User: How can a small helical binder cover a site that mixes greasy strand residues with a helix bearing aromatic and charged side chains? The target is a Fur family transcriptional regulator from Sulfobacillus.

Target: MMAAHEELLQTALRERGLRVTPDRLHVFRLLEASPLPLSIPALVEEIHDTGMNQTTVYRILELFTAMGVVHPVLIGHGSVGYELIPPFRHHHHHLVCIGCNEVIDLYNCQLEHRLDEIVKPYQYKILYHDIEIHGLCPKCQAKEAEDPGPSAH

Starting minibinder: SLLEEFRQDIRELRAIVETDPRLSPEKRRLGRAFLVEMAATARLIEENGPDEIYIFMFRFQARNLERHLQ

Computed backbone of the complex, before any changes:
Amino acid sequence: MMAAHEELLQTALRERGLRVTPDRLHVFRLLEASPLPLSIPALVEEIHDTGMNQTTVYRILELFTAMGVVHPVLIGHGSVGYELIPPFRHHHHHLVCIGCNEVIDLYNCQLEHRLDEIVKPYQYKILYHDIEIHGLCPKCQAKEAEDPGPSAH
Amino acid sequence: SLLEEFRQDIRELRAIVETDPRLSPEKRRLGRAFLVEMAATARLIEENGPDEIYIFMFRFQARNLERHLQ
Repeated sequence: MMAAHEELLQTALRERGLRVTPDRLHVFRLLEASPLPLSIPALVEEIHDTGMNQTTVYRILELFTAMGVVHPVLIGHGSVGYELIPPFRHHHHHLVCIGCNEVIDLYNCQLEHRLDEIVKPYQYKILYHDIEIHGLCPKCQAKEAEDPGPSAH
Repeated sequence: SLLEEFRQDIRELRAIVETDPRLSPEKRRLGRAFLVEMAATARLIEENGPDEIYIFMFRFQARNLERHLQ
């Protein structure tokens, strides 16, 4: 399940006069394979067996941020994650349960088209966008119906 | 000292994150997440000394927050 996006990364690196290194490709593949944004601790855990050191992960993320390959996003309650941005992936939208913190990645090409239409009168070029919807998952909705909040005392 | 410098950086950036009216609520929430990470890294430096990795972590976090606030 490779890799038109990985070929874009390799092209972007070469256009900047940078080497395509195994460590850079490995970090990219971890981000690409993940359905959700990854924190730096999660990336460090995934590279633990590769011989890549922790500082290299930070340097690669800094490079990828400067190149417009990744951007930071909020995950969970107050944690920072990183995800690929277009054209290195399709745009992502997140649905977040405020009851249990489950996050679902939403893909919706009609929303992206609608955003293009909304932005058109302002003559902006869209570089990326994120939408985060906070609600309750079906499990937490069921719990709320059984225990409908603070006591009435 | 370096720790005092980092604490001052946190204070200055927190003032922007919490008070700049141009920031959307979404942008503030991510800014706060960076500040939590920076504060945690500063605590590691306080507890364990200014190990090179902790200094790098703090500066990375600060640069990302600064970029986010632009």

Expert: It must bury the nonpolar surface while leaving the charges paired or exposed to water. Here binder helix 2 lies against the strands, and helix 3 mainly against the target helix. Every structure and effect on binding discussed here is a computed estimate, not a measurement.

User: After F56V, does the binder attach better than before?

Expert: Yes, it is predicted to attach far better. In helix 3, F56 lies against target T55, Y58 and R59. Valine keeps T55 and Y58, and binder I53 now reaches Y58 too, suggesting that a smaller side chain lets the helices fit more snugly. This mutant becomes the incumbent, the design to beat.

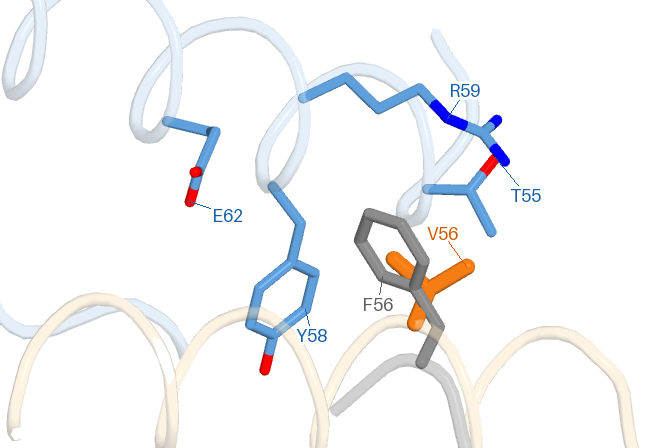
F56V beside target T55, Y58 and R59, with the old side chain gray, the new one orange and target residues blue. Dashes in these pictures mark polar contacts in a single prediction; the text follows the consensus of the predictions, so the two can differ.

User: Is N64K deleterious to binding?

Expert: Yes, severely, in the prediction. N64 in helix 3 only grazes target E62, T65, P72 and Y82, and with lysine no reliable binding arrangement emerges. A long, charged side chain may fit poorly where the target's helix and strands meet.

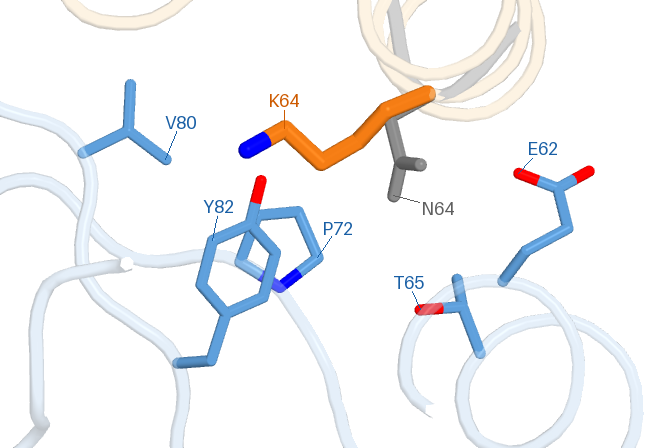
N64K, overlaid on the earlier pose, near target E62, T65, P72 and Y82.

User: Would F60W+R67V strengthen the grip?

Expert: No, the modelled grip is much weaker, with no dependable placement. Binder F60 nestles among target I40, Y58, L61, E62 and Y82, while R67 rests on T65 and A66. Tryptophan may overfill that pocket, but either substitution could be responsible.

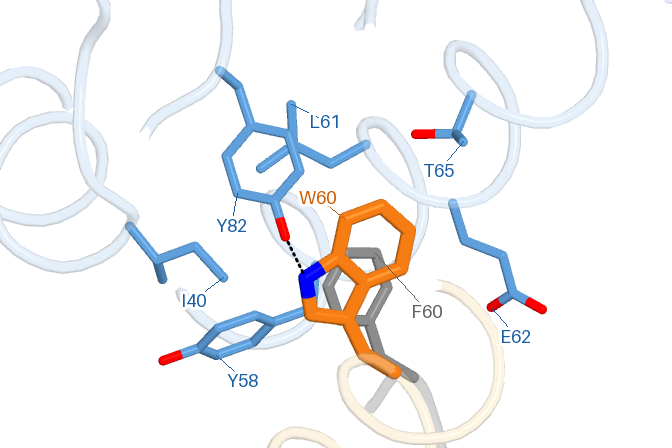
F60W among target I40, Y58, L61, E62 and Y82.

User: True or false: with R67T, the binder no longer binds as well as the incumbent.

Expert: True, it is expected to bind less well. Arginine reaches from the end of helix 3 to target T65 and A66. Threonine makes no lasting contact, probably because it is too short.

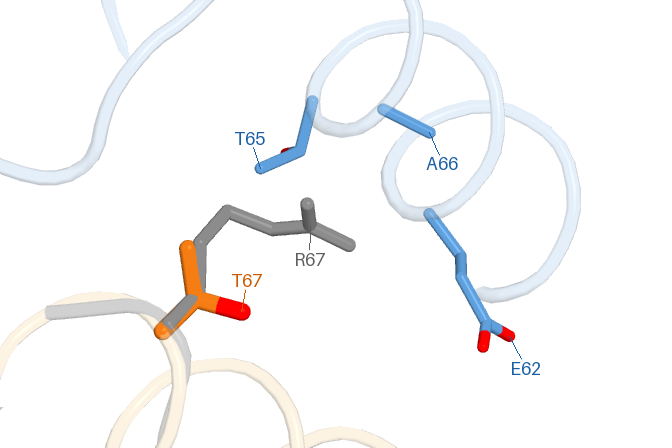
R67T near target E62, T65 and A66.

User: Does R29M+R63Y make the binder attach better?

Expert: No, predicted attachment is weaker. In helix 2, M29 settles on target L74, which arginine only brushed. Y63 in helix 3 contacts target E62 and T65 but gives up the salt bridge to E62. Binder R67 gains a hydrogen bond to the T65 backbone, while F60 loses target I40. The losses may outweigh the new contacts.

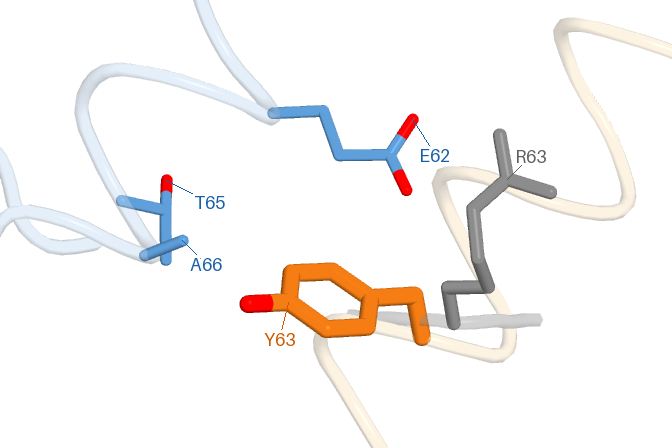
R63Y beside target E62, T65 and A66.

User: Is E37L+N64M deleterious?

Expert: Yes, the computed loss is large, and the binder's position becomes uncertain. E37 in helix 2 leans on target V80, and binder N64 skims the surface. Making both nonpolar does not suit this interface, though their effects cannot be separated.

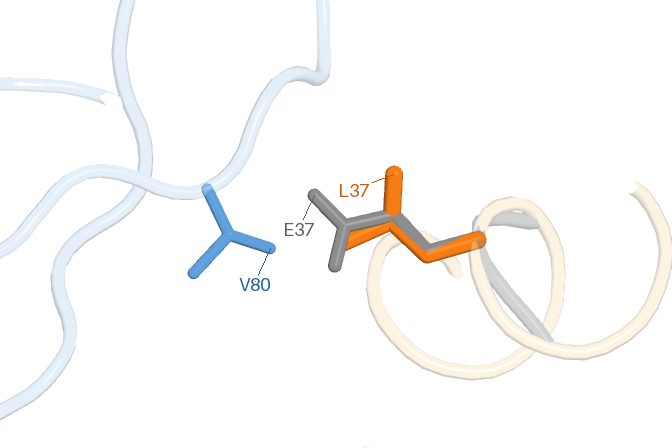
E37L, overlaid on the earlier pose, beside target V80.

User: Would L30V+A33Y tighten the hold?

Expert: No, it is predicted to loosen greatly, leaving no clear binding mode. In helix 2, L30 covers target P72, V73, L74 and V80, and A33 sits just within reach of L74, G78 and V80. Valine may leave a gap, tyrosine may crowd the strands, or both.

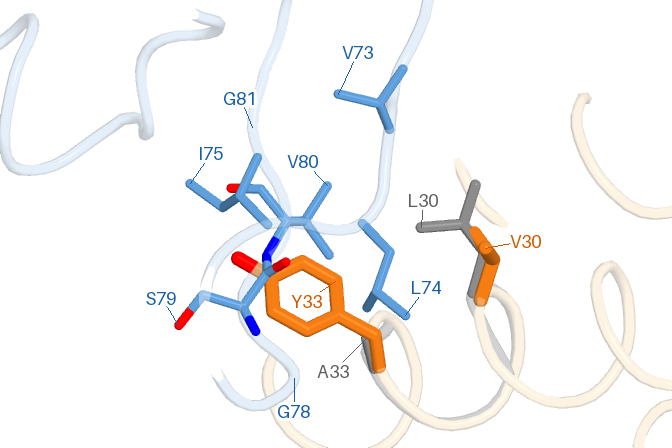
L30V+A33Y, overlaid on the earlier pose, against target V73, L74, G78 and V80.

User: True or false: A33M+E52D binds less well than the incumbent.

Expert: True, far less well by prediction, with no trustworthy complex. Methionine adds bulk where binder A33 faces the strands, and aspartate shortens binder E52, which forms a salt bridge from helix 3 to target R59. Crowding and a broken charge pair are both plausible causes.

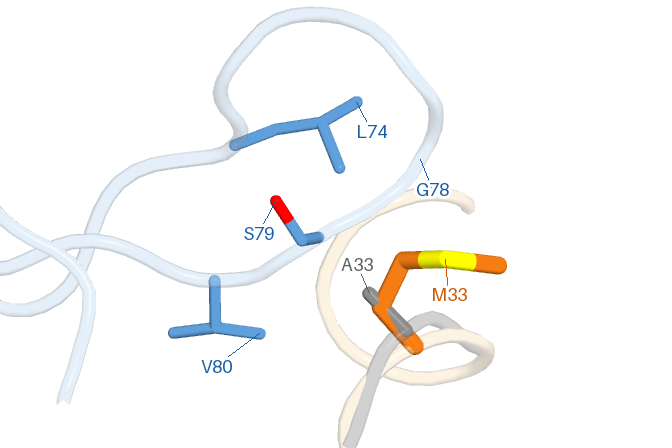
A33M facing target L74, G78, S79 and V80.

User: After F34N+R63H, is attachment better?

Expert: No, modelled attachment is far poorer, and the placement is doubtful. The pair removes the helix 2 ring that covers target P72 and V80, along with the arginine that pairs with target E62. Either loss could matter.

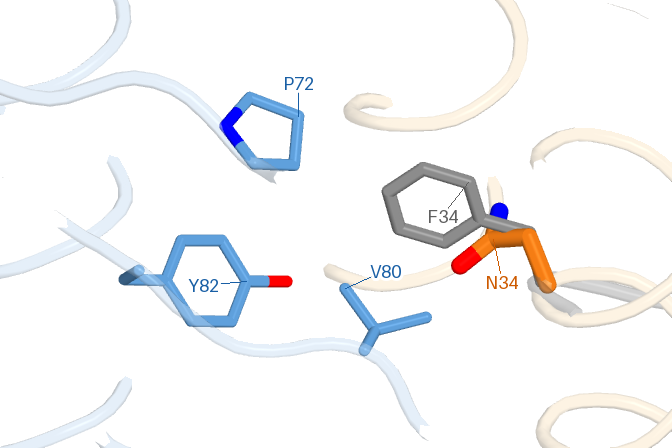
F34N, overlaid on the earlier pose, near target P72, V80 and Y82.

User: Does F34I+I53T harm binding?

Expert: Yes, it is predicted to. I34 loses target P72 and scarcely reaches V80. T53 trades packing against target Q54, T55 and Y58 for a hydrogen bond to T55. Binder R29 and N64 gain hydrogen bonds to target N101 and Y82 respectively, and V56 meets target R59, but these apparently cannot replace the lost nonpolar contact.

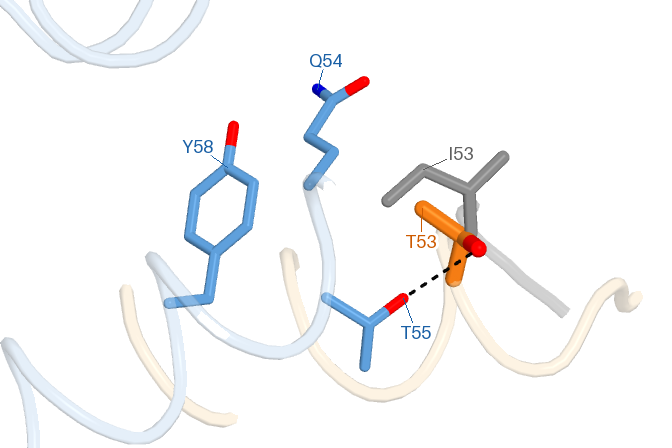
I53T beside target Q54, T55 and Y58.

User: Would E26Y strengthen the grip?

Expert: Yes, predicted binding is stronger. E26 in helix 2 has no stable partner, whereas tyrosine lies against target L74 and E132 and hydrogen-bonds to the L74 backbone, which probably extends the interface. The incumbent is now F56V+E26Y.

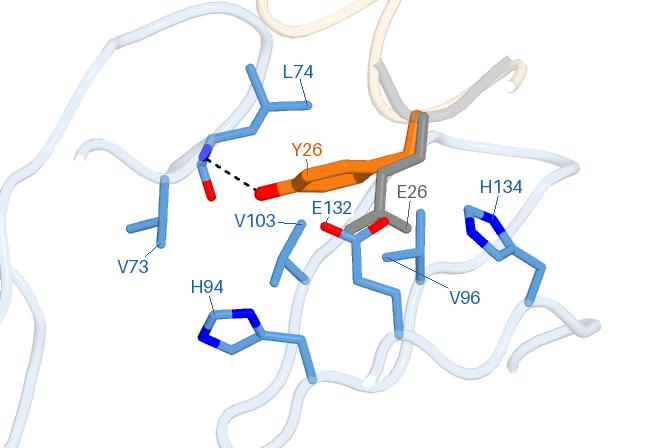
E26Y, with the old binder overlaid on the new pose, near target V73, L74 and E132.

User: True or false: with Y26L, binding falls short of the incumbent's.

Expert: True, it is expected to fall far short, with no settled placement. Leucine lacks the ring and the hydroxyl that tyrosine offers target L74. That does not fully explain the drop, since glutamate here allows a defined complex without a steady contact.

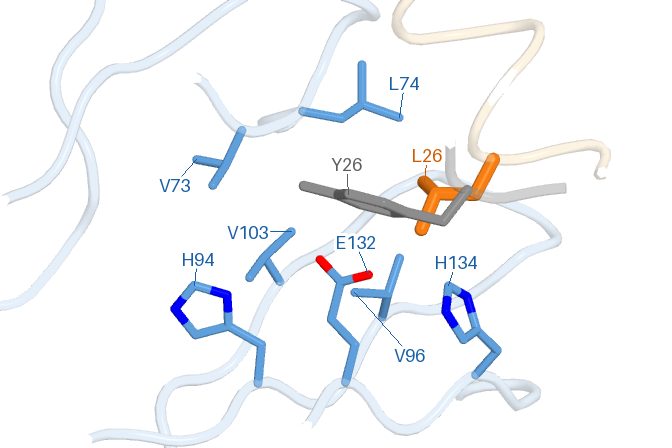
Y26L near target V73, L74 and E132.

User: Does the binder attach better with E37F+F60V?

Expert: No, computed attachment is much worse, and no convincing complex forms. Valine probably underfills the pocket around target Y58 and L61, while phenylalanine may be too bulky beside target V80. Neither effect is isolated.

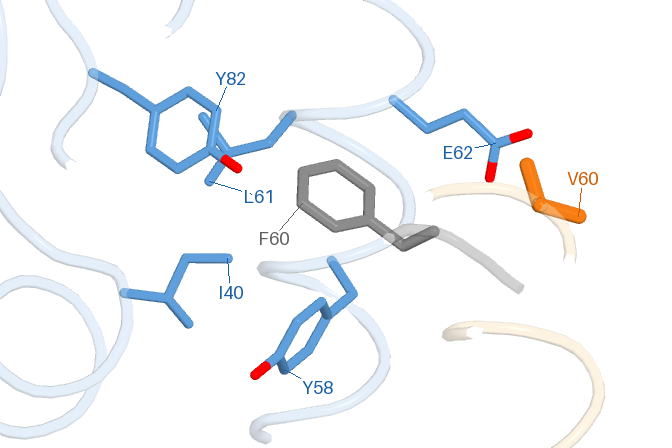
F60V, overlaid on the earlier pose, among target I40, Y58, L61 and Y82.

User: Is R29Q+H68V deleterious?

Expert: No, it is predicted to be advantageous. Binder R29 grazes target L74 and N101, and glutamine grazes only L74. Position 68 in helix 3 makes no consistent contact before or after, so the contacts do not explain the gain. Both substitutions join the incumbent.

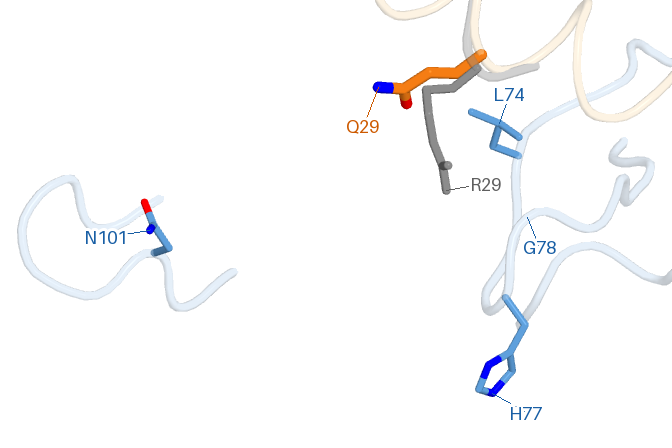
R29Q near target L74, H77, G78 and N101.

User: Would E37W strengthen the hold?

Expert: No, the modelled hold weakens sharply, and the binder has no reliable position. Glutamate fits against target V80, where the large tryptophan ring may lack room. The earlier leucine and phenylalanine mutants also fit a preference for glutamate, though each carries a second substitution.

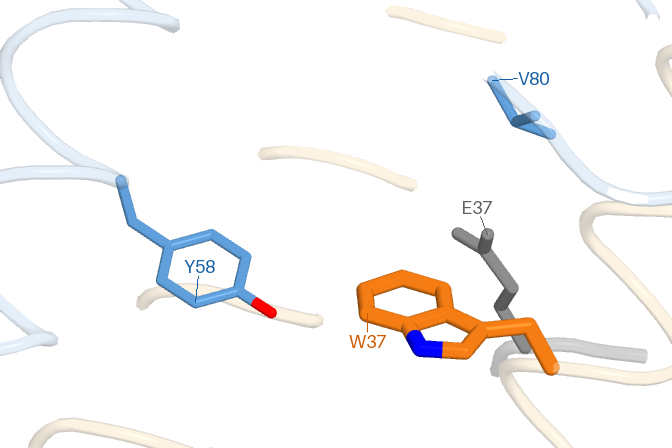
E37W, overlaid on the earlier pose, near target Y58 and V80.

User: True or false: Y26E no longer binds as well as the incumbent.

Expert: True, predicted binding declines. Restoring glutamate removes both the packing against target L74 and the hydrogen bond to its backbone, which suggests that tyrosine still contributes alongside Q29 and V68 in the binder.

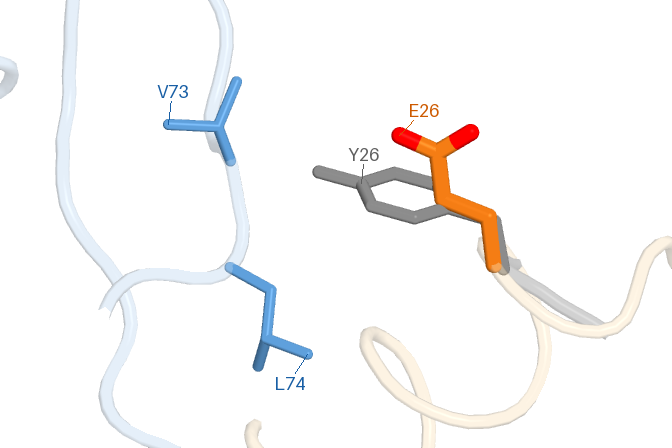
Y26E beside target V73 and L74.

User: After R67V alone, does the binder attach better?

Expert: No, it is expected to attach less well. In this incumbent, R67 forms a salt bridge with target E62 and rests on T65, and valine holds neither. As with threonine, reach seems to be lacking.

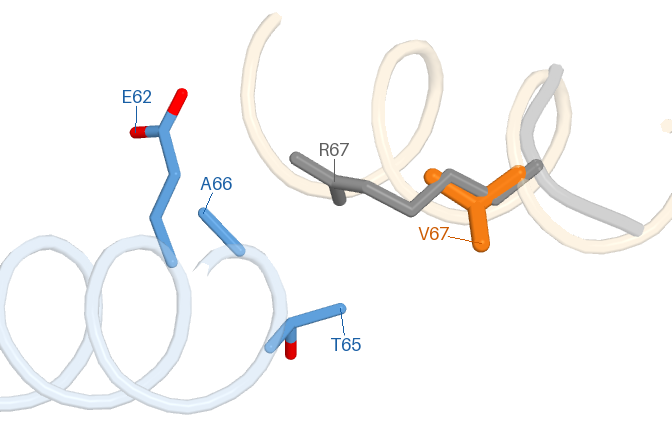
R67V near target E62, T65 and A66.

User: Is Q29A+I53L deleterious?

Expert: No, it is neutral in the prediction. A29 only brushes target L74 and N101, and L53 covers target Q54, T55 and Y58 just as isoleucine does. The preserved packing probably explains the tie, and the incumbent stays.

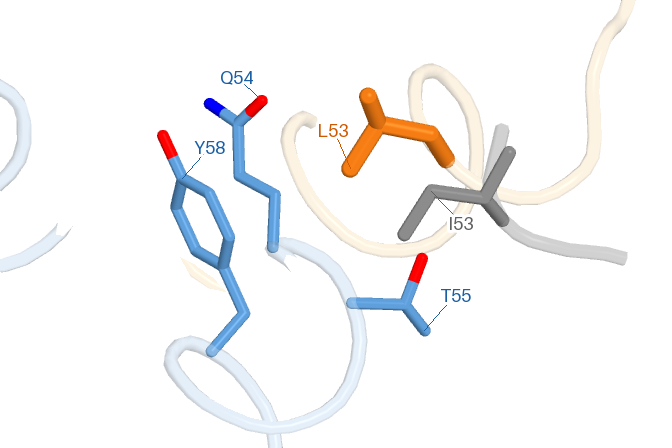
I53L against target Q54, T55 and Y58.

User: Which design is best overall?

Expert: E26Y+R29Q+F56V+H68V, which is predicted to bind far better than the start and has a confidently modelled interface.

Its sequence: SLLEEFRQDIRELRAIVETDPRLSPYKRQLGRAFLVEMAATARLIEENGPDEIYIVMFRFQARNLERVLQ

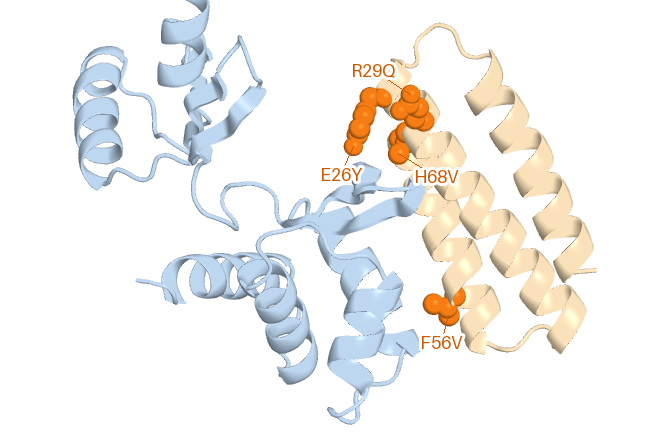
The final complex, with the target pale blue, the binder pale orange and side chains that differ from the start as orange spheres.

User: What does this target want from a binder?

Expert: On binder helix 2, the predictions favor nonpolar L30 and F34 over the target strands around P72 and V80, glutamate at 37, and a tyrosine at 26 that reaches the target L74 backbone. On helix 3, they favor isoleucine or leucine at 53, compact V56, and M57 around target Y58, with F60 filling the neighboring pocket. Long charged side chains flank this core, with binder E52 pairing with target R59, and binder R63 and R67 with target E62.

They disfavor lysine at binder position 64, tryptophan at 37, leucine or glutamate at 26, and short side chains at 67. On the weaker evidence of paired substitutions, they also argue against enlarging A33, resizing F60, shrinking L30 or F34, making 53 polar, and disturbing the salt bridges from E52 and R63.